# Editing a minibinder against the thioesterase THEM4

The binder covers a surface made mostly of β-strands on the acyl-coenzyme A thioesterase THEM4 from Desulfocapsaceae. Charged and nonpolar side chains project from these strands, with loops alongside. The binder has 90 residues and lays its first and second helices against this surface.

Target sequence: MKKEAVIQSPGSHDGCVVCGRNNPFSLGLQFYSTGAEGVEGSFVGGPHLQGYAGILHGGVISAVLDSAMVHCLLQRNIKAVTADLRVRFLHSIPCSSQVTIRAWLTCAVSTLYEVKAEAWVDGRRMAKAQAKFMQSEDVE

Starting binder sequence: NEEITEYDKADEAWRKASSAQWKYGVMMQKMEEIKEDQRKGRKAKVRRKKKQLKEIFDVFARFIKENPQLMPQKDFMELKKMVEAELASQ

Co-folded model of the target and the binder:
Amino acid sequence: MKKEAVIQSPGSHDGCVVCGRNNPFSLGLQFYSTGAEGVEGSFVGGPHLQGYAGILHGGVISAVLDSAMVHCLLQRNIKAVTADLRVRFLHSIPCSSQVTIRAWLTCAVSTLYEVKAEAWVDGRRMAKAQAKFMQSEDVE
Amino acid sequence: NEEITEYDKADEAWRKASSAQWKYGVMMQKMEEIKEDQRKGRKAKVRRKKKQLKEIFDVFARFIKENPQLMPQKDFMELKKMVEAELASQ
């Protein structure tokens, strides 16, 4: 058991391809708080997640980075949609690697949020992301 | 020494410019929405959106003050006048 509390995803995420418990294609990734502004999670890949032979698919990396950044907001009970996502792939990740994902909030004002994330393998930063989120308005 | 590469410096400069541009666009859209909601008599939405507009502008103004290369002073003063007029509108 981990010492830190796992961030609970809302029921609307039960089918999520990254963290959903009711999606047979889900990675089942769990995130936990690393402080007021951040989250961390990890997963071990496999050949079922490859793009080029033996290399973790860039789309999978992107989805995991996005999910981590969403969890930064979920831990604050903020429901938001991705407005912009930018990913930079720095090094190829072997598809069976243990990948650590970290994300943290960099700006919050009104309904606008900016978040960053990174993917790490063996102490090396393999990919980085930044995203903009808009909190959904609950009217009409 | 943490490795602060030329790549990381360029990425941060892009992030700052992108953040300012995004907030500017959101403020412009918000002002349009306020005008439409006023025309339709949606007083609660107008009040909420004016609060949001002011909050975003205050953060934007501080960000431009800290990063003056992102917007010429003349353009900032023009934006400020537009926002103030919208907040004062009925």

All structures and outcomes here are computed rather than measured, with each edit judged by comparing predicted interfaces. Every design is made from the template, meaning the best design so far, which is initially the starting binder.

## W14V

Q: Binder Trp14, in the first helix, rests against target Arg86 and Gln130. How does valine fare in its place?

A: The design underperforms the template in silico and is set aside. It has no reliably predicted pose, but valine is probably too short to replace the ring's contacts and offers no charge in exchange.

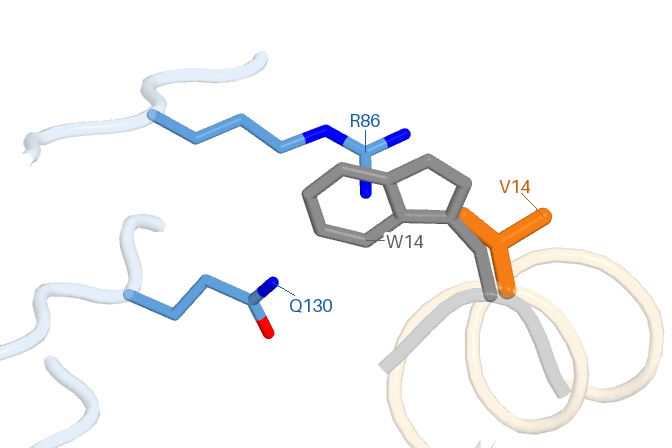
W14V is shown near target Arg86 and Gln130, with the old side chain gray, the new one orange and target residues blue. Only one of the repeated predictions is pictured each time, with dashes for its possible hydrogen bonds; some don't hold up in repeat predictions, and the text doesn't count them.

## I56W

Q: In the binder's second helix, Ile56 nestles against target Ser110 and Leu112. What happens when it becomes tryptophan?

A: In silico, this design underperforms by a wide margin, so Ile56 stays. The binder cannot be placed with confidence, perhaps because the bulky indole does not fit the space isoleucine occupies.

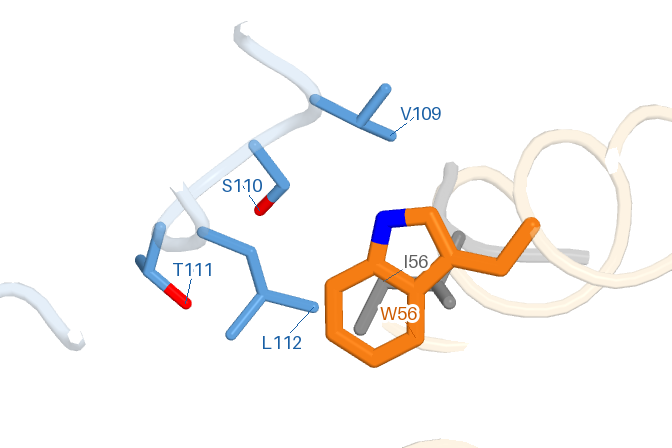
I56W is shown with target Val109, Ser110, Thr111 and Leu112.

## R15A

Q: Binder Arg15, in the first helix, forms a salt bridge with target Glu114, lies against Gln130 and sits near the positive Lys116. What does alanine do here?

A: The design ties with the template in silico and is not adopted. Ala15 only grazes Gln130. Losing the attraction to Glu114 may be offset by relieving the repulsion from Lys116.

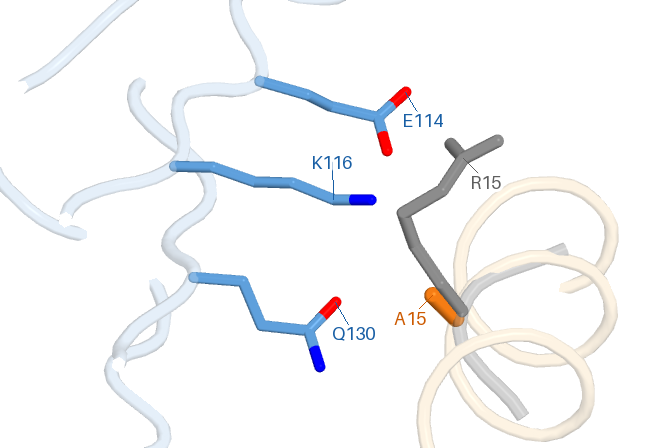
R15A appears beside target Glu114, Lys116 and Gln130.

## E55R

Q: Binder Glu55, in the second helix, only brushes target Val109 and Ser110. What follows from reversing its charge with arginine?

A: The result greatly underperforms in silico and is dropped. No dependable pose emerges, and the faint contacts of Glu55 do not explain so large a loss.

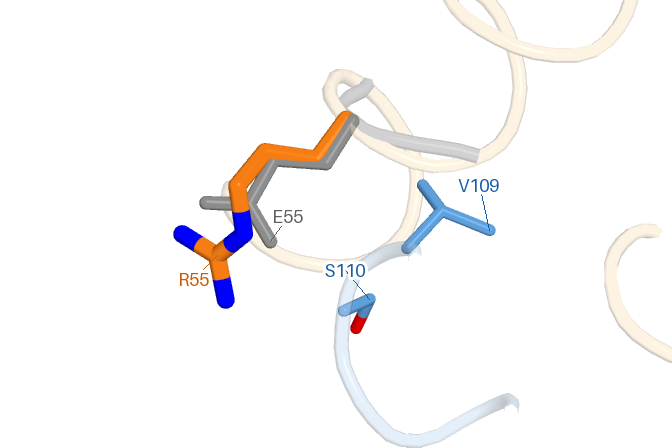
E55R is laid onto the template's pose near target Val109 and Ser110.

## I56V

Q: Valine shortens binder Ile56 by one carbon where it meets target Ser110 and Leu112. How does this design compare?

A: It underperforms heavily in silico, and isoleucine remains. The modelled placement is uncertain. Since both a smaller and a larger side chain fare badly, this spot seems to require a close match in shape.

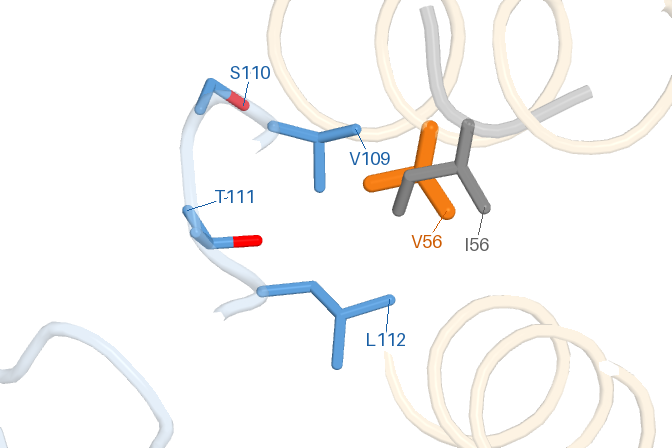
I56V is drawn with target Val109, Ser110, Thr111 and Leu112.

## R15N

Q: Neutral, polar asparagine replaces binder Arg15 beside target Glu114, Lys116 and Gln130. What is the effect?

A: Performance in silico is about the same, so the template stands. Asn15 lightly touches Lys116 and Gln130, and binder Arg48 loses its salt bridge to target Glu137. As with alanine, removing both an attraction and a repulsion may leave little net change.

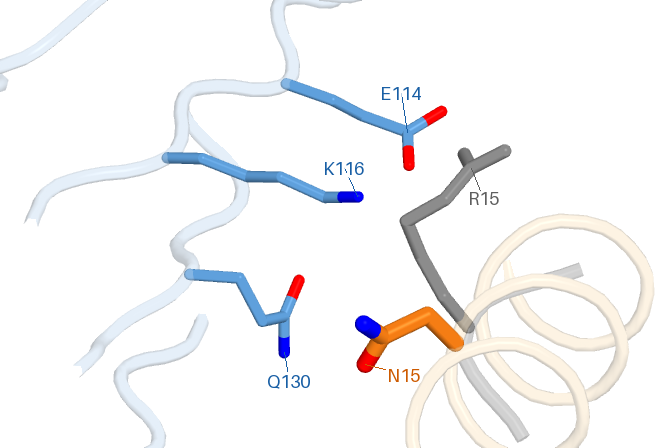
R15N is shown among target Glu114, Lys116 and Gln130.

## Q52V

Q: Binder Gln52, in the second helix, hydrogen-bonds to target Glu137. How does the design respond to valine?

A: It underperforms the template by a large margin in silico and is discarded. Its pose is unresolved, but a short, nonpolar side chain cannot supply glutamine's hydrogen bonding, which may account for the loss.

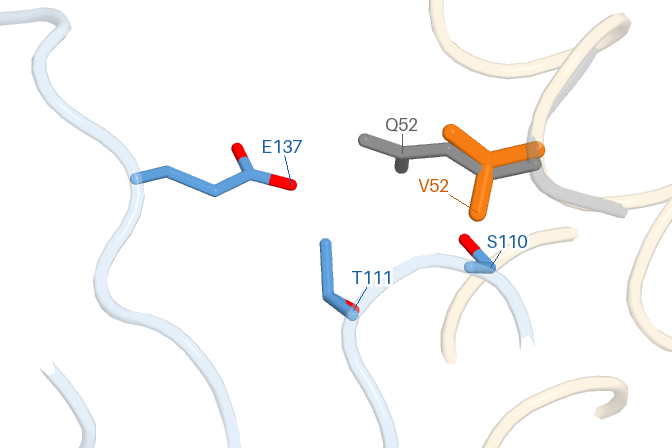
Q52V is overlaid on the template's pose with target Ser110, Thr111 and Glu137.

## Y7E

Q: Early in the first helix, binder Tyr7 hydrogen-bonds to target Arg88 and leans on both Arg88 and Leu90. What does glutamate do in its place?

A: This design outperforms in silico and becomes the template. Glu7 makes only glancing contact with target Arg88 and Lys128, so close packing does not explain the gain. Its negative charge may suit this positive patch through longer-range attraction.

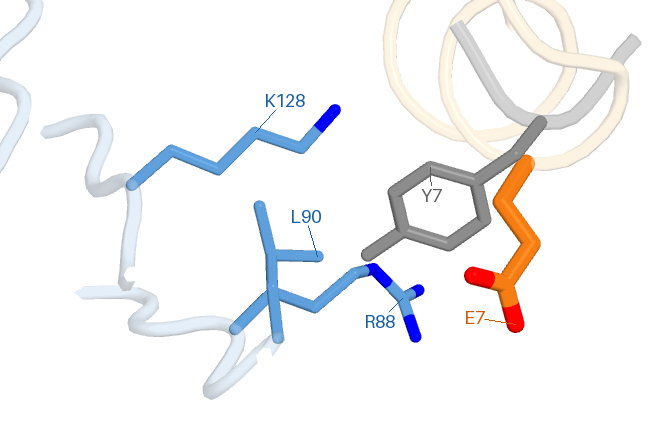
Y7E appears with target Arg88, Leu90 and Lys128.

## S19T

Q: Binder Ser19, in the first helix, hydrogen-bonds to target Glu114. How does threonine, which adds a methyl group, compare?

A: The design greatly underperforms the Y7E template in silico, and serine stays. No trustworthy pose is predicted. Threonine retains a hydroxyl, so the trouble may lie in its branch, which could crowd the interface or strain the helix.

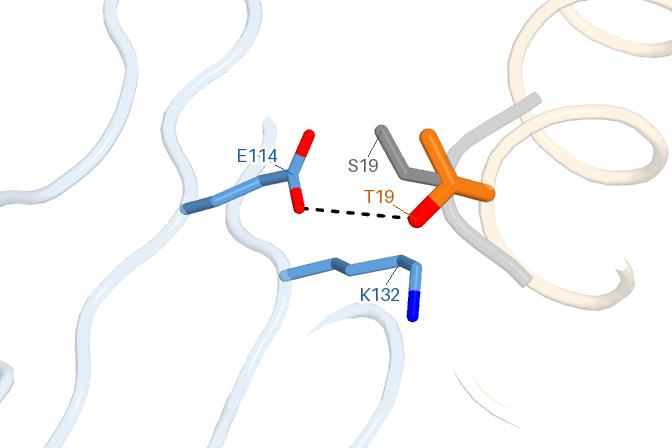
S19T is shown near target Glu114 and Lys132.

## K30I

Q: Farther along the first helix, binder Lys30 forms a salt bridge with target Glu137. What happens with isoleucine?

A: In silico the design outperforms the template, so K30I is carried forward with Y7E. Ile30 has no persistent contact with the target, leaving the gain unexplained by contacts. An effect on the packing of the binder's own helices is one possibility.

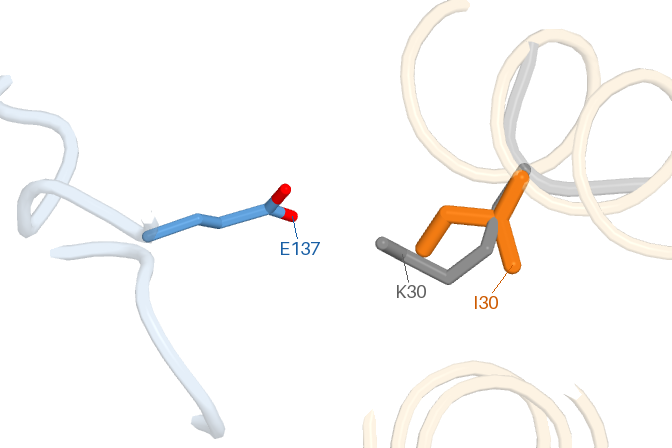
K30I is drawn with target Glu137.

## E55Y

Q: Binder Glu55, which skims target Val109 and Ser110, becomes an aromatic tyrosine. How does that fare?

A: It underperforms sharply in silico, leaving the template unchanged. The binder's position is again uncertain. Arginine and tyrosine both remove a negative charge and add bulk, and either change could matter, but the contacts do not settle the cause.

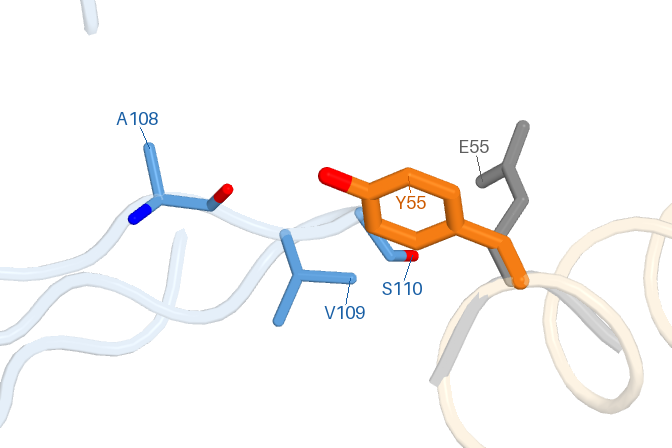
E55Y is superimposed on the template's pose beside target Ala108, Val109 and Ser110.

## W22Y

Q: Binder Trp22, in the first helix, lies across target Leu112, Glu114, Lys132 and Met134. What comes of exchanging it for tyrosine?

A: The design underperforms by a wide margin in silico, so tryptophan is kept. The prediction gives no firm pose. Tyrosine's smaller ring probably cannot cover the nonpolar surface formed by leucine, methionine and the carbon stems of the charged residues.

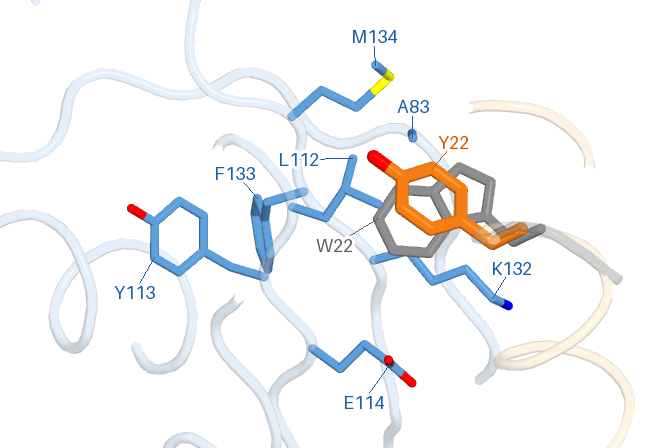
W22Y is laid onto the template's pose, with target residues including Leu112, Glu114, Lys132 and Met134.

## S19R

Q: Arginine replaces binder Ser19, the hydrogen-bond partner of target Glu114. What does a long, positive side chain do here?

A: This design greatly underperforms in silico and is not retained. Although arginine could in principle pair with Glu114, no reliable pose supports that. Together with threonine, it suggests there is little room beyond serine.

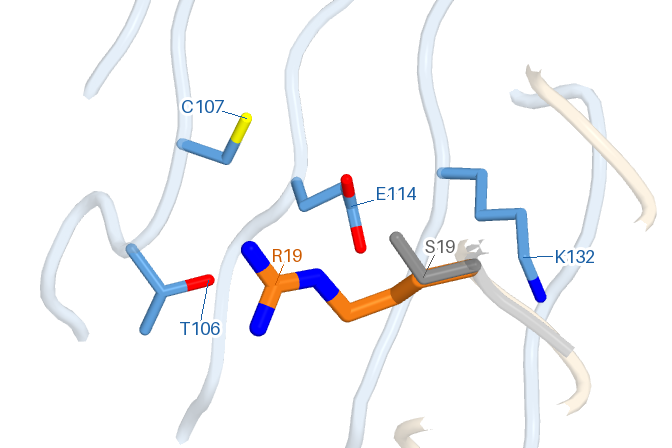
S19R is overlaid on the template's pose with target Thr106, Cys107, Glu114 and Lys132.

## D8A

Q: Binder Asp8, in the first helix, forms salt bridges with target Arg125 and Lys128. How does alanine compare?

A: It underperforms severely in silico, and Asp8 stays. The complex is not confidently modelled. Alanine generally favors helices, but that probably cannot make up for losing the carboxylate between these positive side chains.

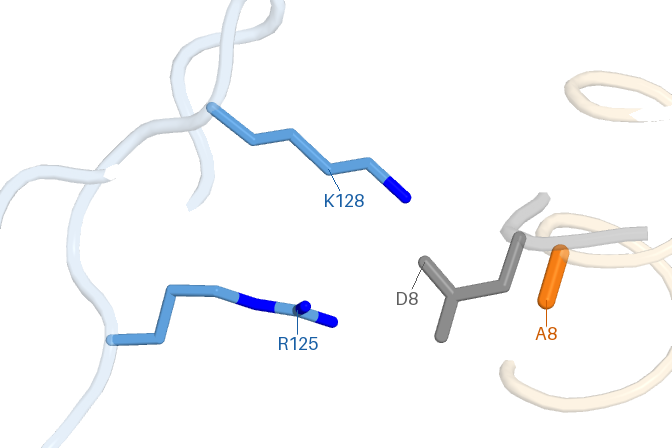
D8A is shown beside target Arg125 and Lys128.

## K23M

Q: Binder Lys23, in the first helix, pairs its charge with target Glu114. What happens when methionine takes over?

A: In silico, the design underperforms by a large margin and is set aside. Its placement is doubtful. Methionine keeps much of lysine's length and flexibility, which points to the missing positive charge as the likely cause.

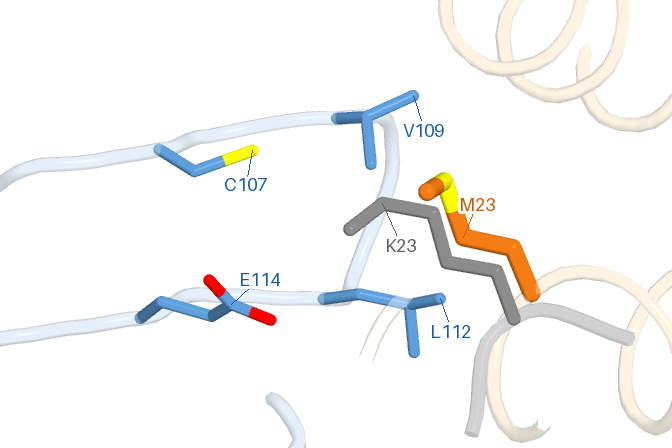
K23M appears with target Cys107, Val109, Leu112 and Glu114.

## D8L

Q: Leucine replaces binder Asp8, the salt-bridge partner of target Arg125 and Lys128. What is the result?

A: The design heavily underperforms in silico, so the template holds. No convincing pose is found. Neither small alanine nor larger leucine substitutes for aspartate, suggesting that charge is what this position supplies.

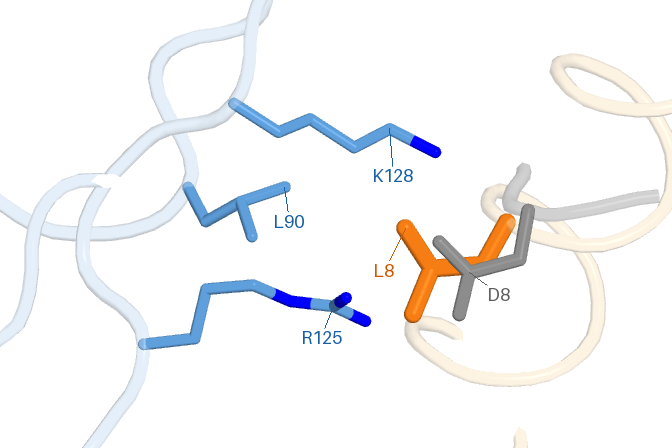
D8L is drawn near target Leu90, Arg125 and Lys128.

## R15L

Q: In the current template, binder Arg15 rests on target Gln130 and sits near the like-charged Lys116. How does leucine fare?

A: It comes out about level in silico, and arginine is kept. Leu15 also rests on Gln130. Elsewhere, binder Gln52 gains a hydrogen bond to target Thr111, while binder Asp11 loses its packing against target Arg88. With alanine and asparagine also tolerated, position 15 seems to contribute little on balance.

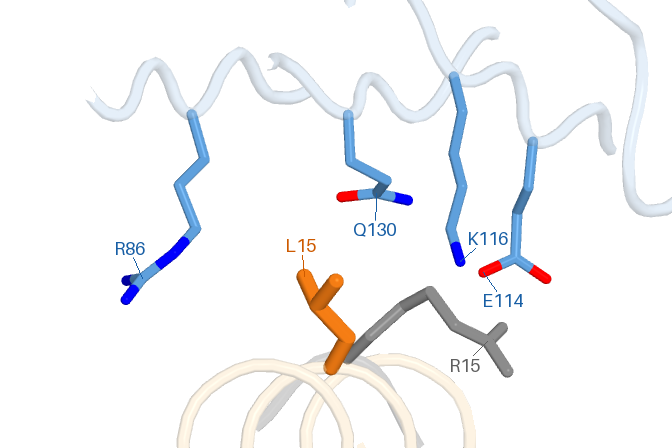
R15L is shown with target Arg86, Glu114, Lys116 and Gln130.

## S19K

Q: Binder Ser19, hydrogen-bonded to target Glu114, becomes lysine. How does this design perform?

A: It greatly underperforms in silico and is dropped. The pose is uncertain, as with threonine and arginine. All these replacements are larger than serine, so crowding is the simplest shared explanation.

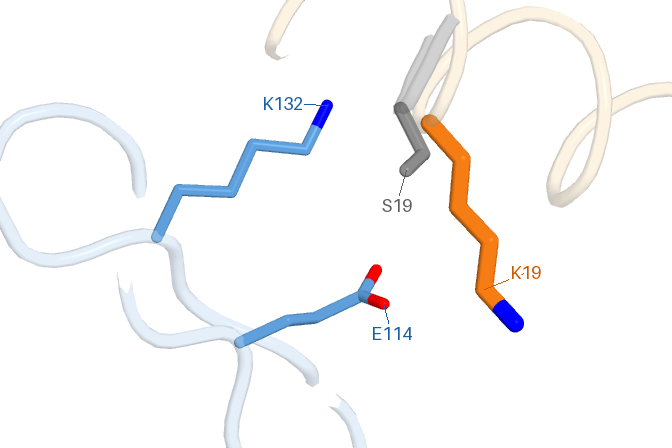
S19K appears beside target Glu114 and Lys132.

## W14E

Q: In the current template, binder Trp14 lies against target Arg86. What does glutamate do in its place?

A: The design outperforms in silico and becomes the template. Glu14 forms a salt bridge with Arg86, and binder Glu7 now packs against target Arg88. Position 14 seems to need a way of engaging Arg86: tryptophan offers a broad ring and glutamate an opposite charge, whereas valine, tried on the starting binder, offers neither.

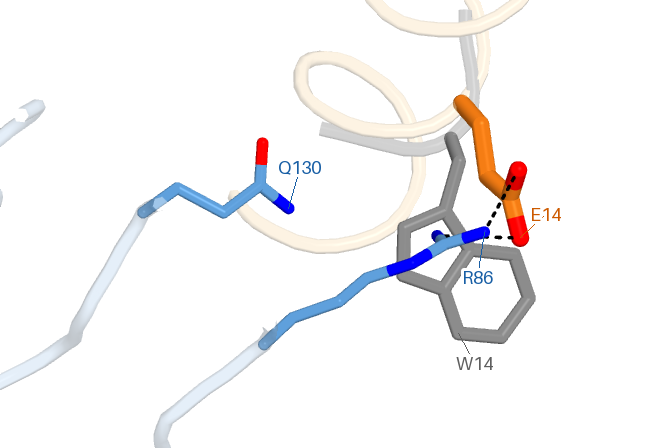
W14E is drawn with target Arg86 and Gln130.

## Y7E/W14E/K30I

The best design carries Y7E/W14E/K30I. It far outperforms the starting binder in silico, and its interface is predicted with confidence.

Final binder sequence: NEEITEEDKADEAERKASSAQWKYGVMMQIMEEIKEDQRKGRKAKVRRKKKQLKEIFDVFARFIKENPQLMPQKDFMELKKMVEAELASQ

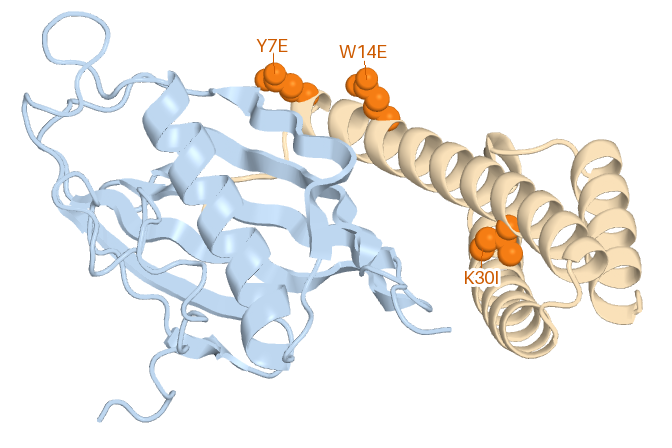
The whole final complex shows the target in pale blue and the binder in pale orange, with the Y7E/W14E/K30I side chains as orange spheres.

## What this target wants from a binder

The predictions favor acidic side chains early in the first helix, facing the target's positive patch. In the final model, binder Glu7 pairs with target Arg88, Asp8 with Arg125 and Lys128, Asp11 with Arg88 and Lys128, Glu12 with Lys116, and Glu14 with Arg86. The roles of Asp11 and Glu12 are inferred from contacts alone.

Around target Glu114, the favored binder residues are a small hydrogen-bonding Ser19, a positive Lys23 and a broad Trp22 that also covers target Leu112 and Met134. In the second helix, the predictions prefer Ile56 fitted against target Ser110 and Leu112, and a polar Gln52, which in the final model hydrogen-bonds to target Ser110 and Thr111. Binder Ile30 and Glu55 are preferred for reasons the contacts do not reveal, while position 15 tolerates varied chemistry.

The predictions argue against making binder positions 8, 23 or 52 nonpolar, enlarging Ser19, shrinking Trp22, resizing Ile56, placing valine at 14, or placing arginine or tyrosine at 55.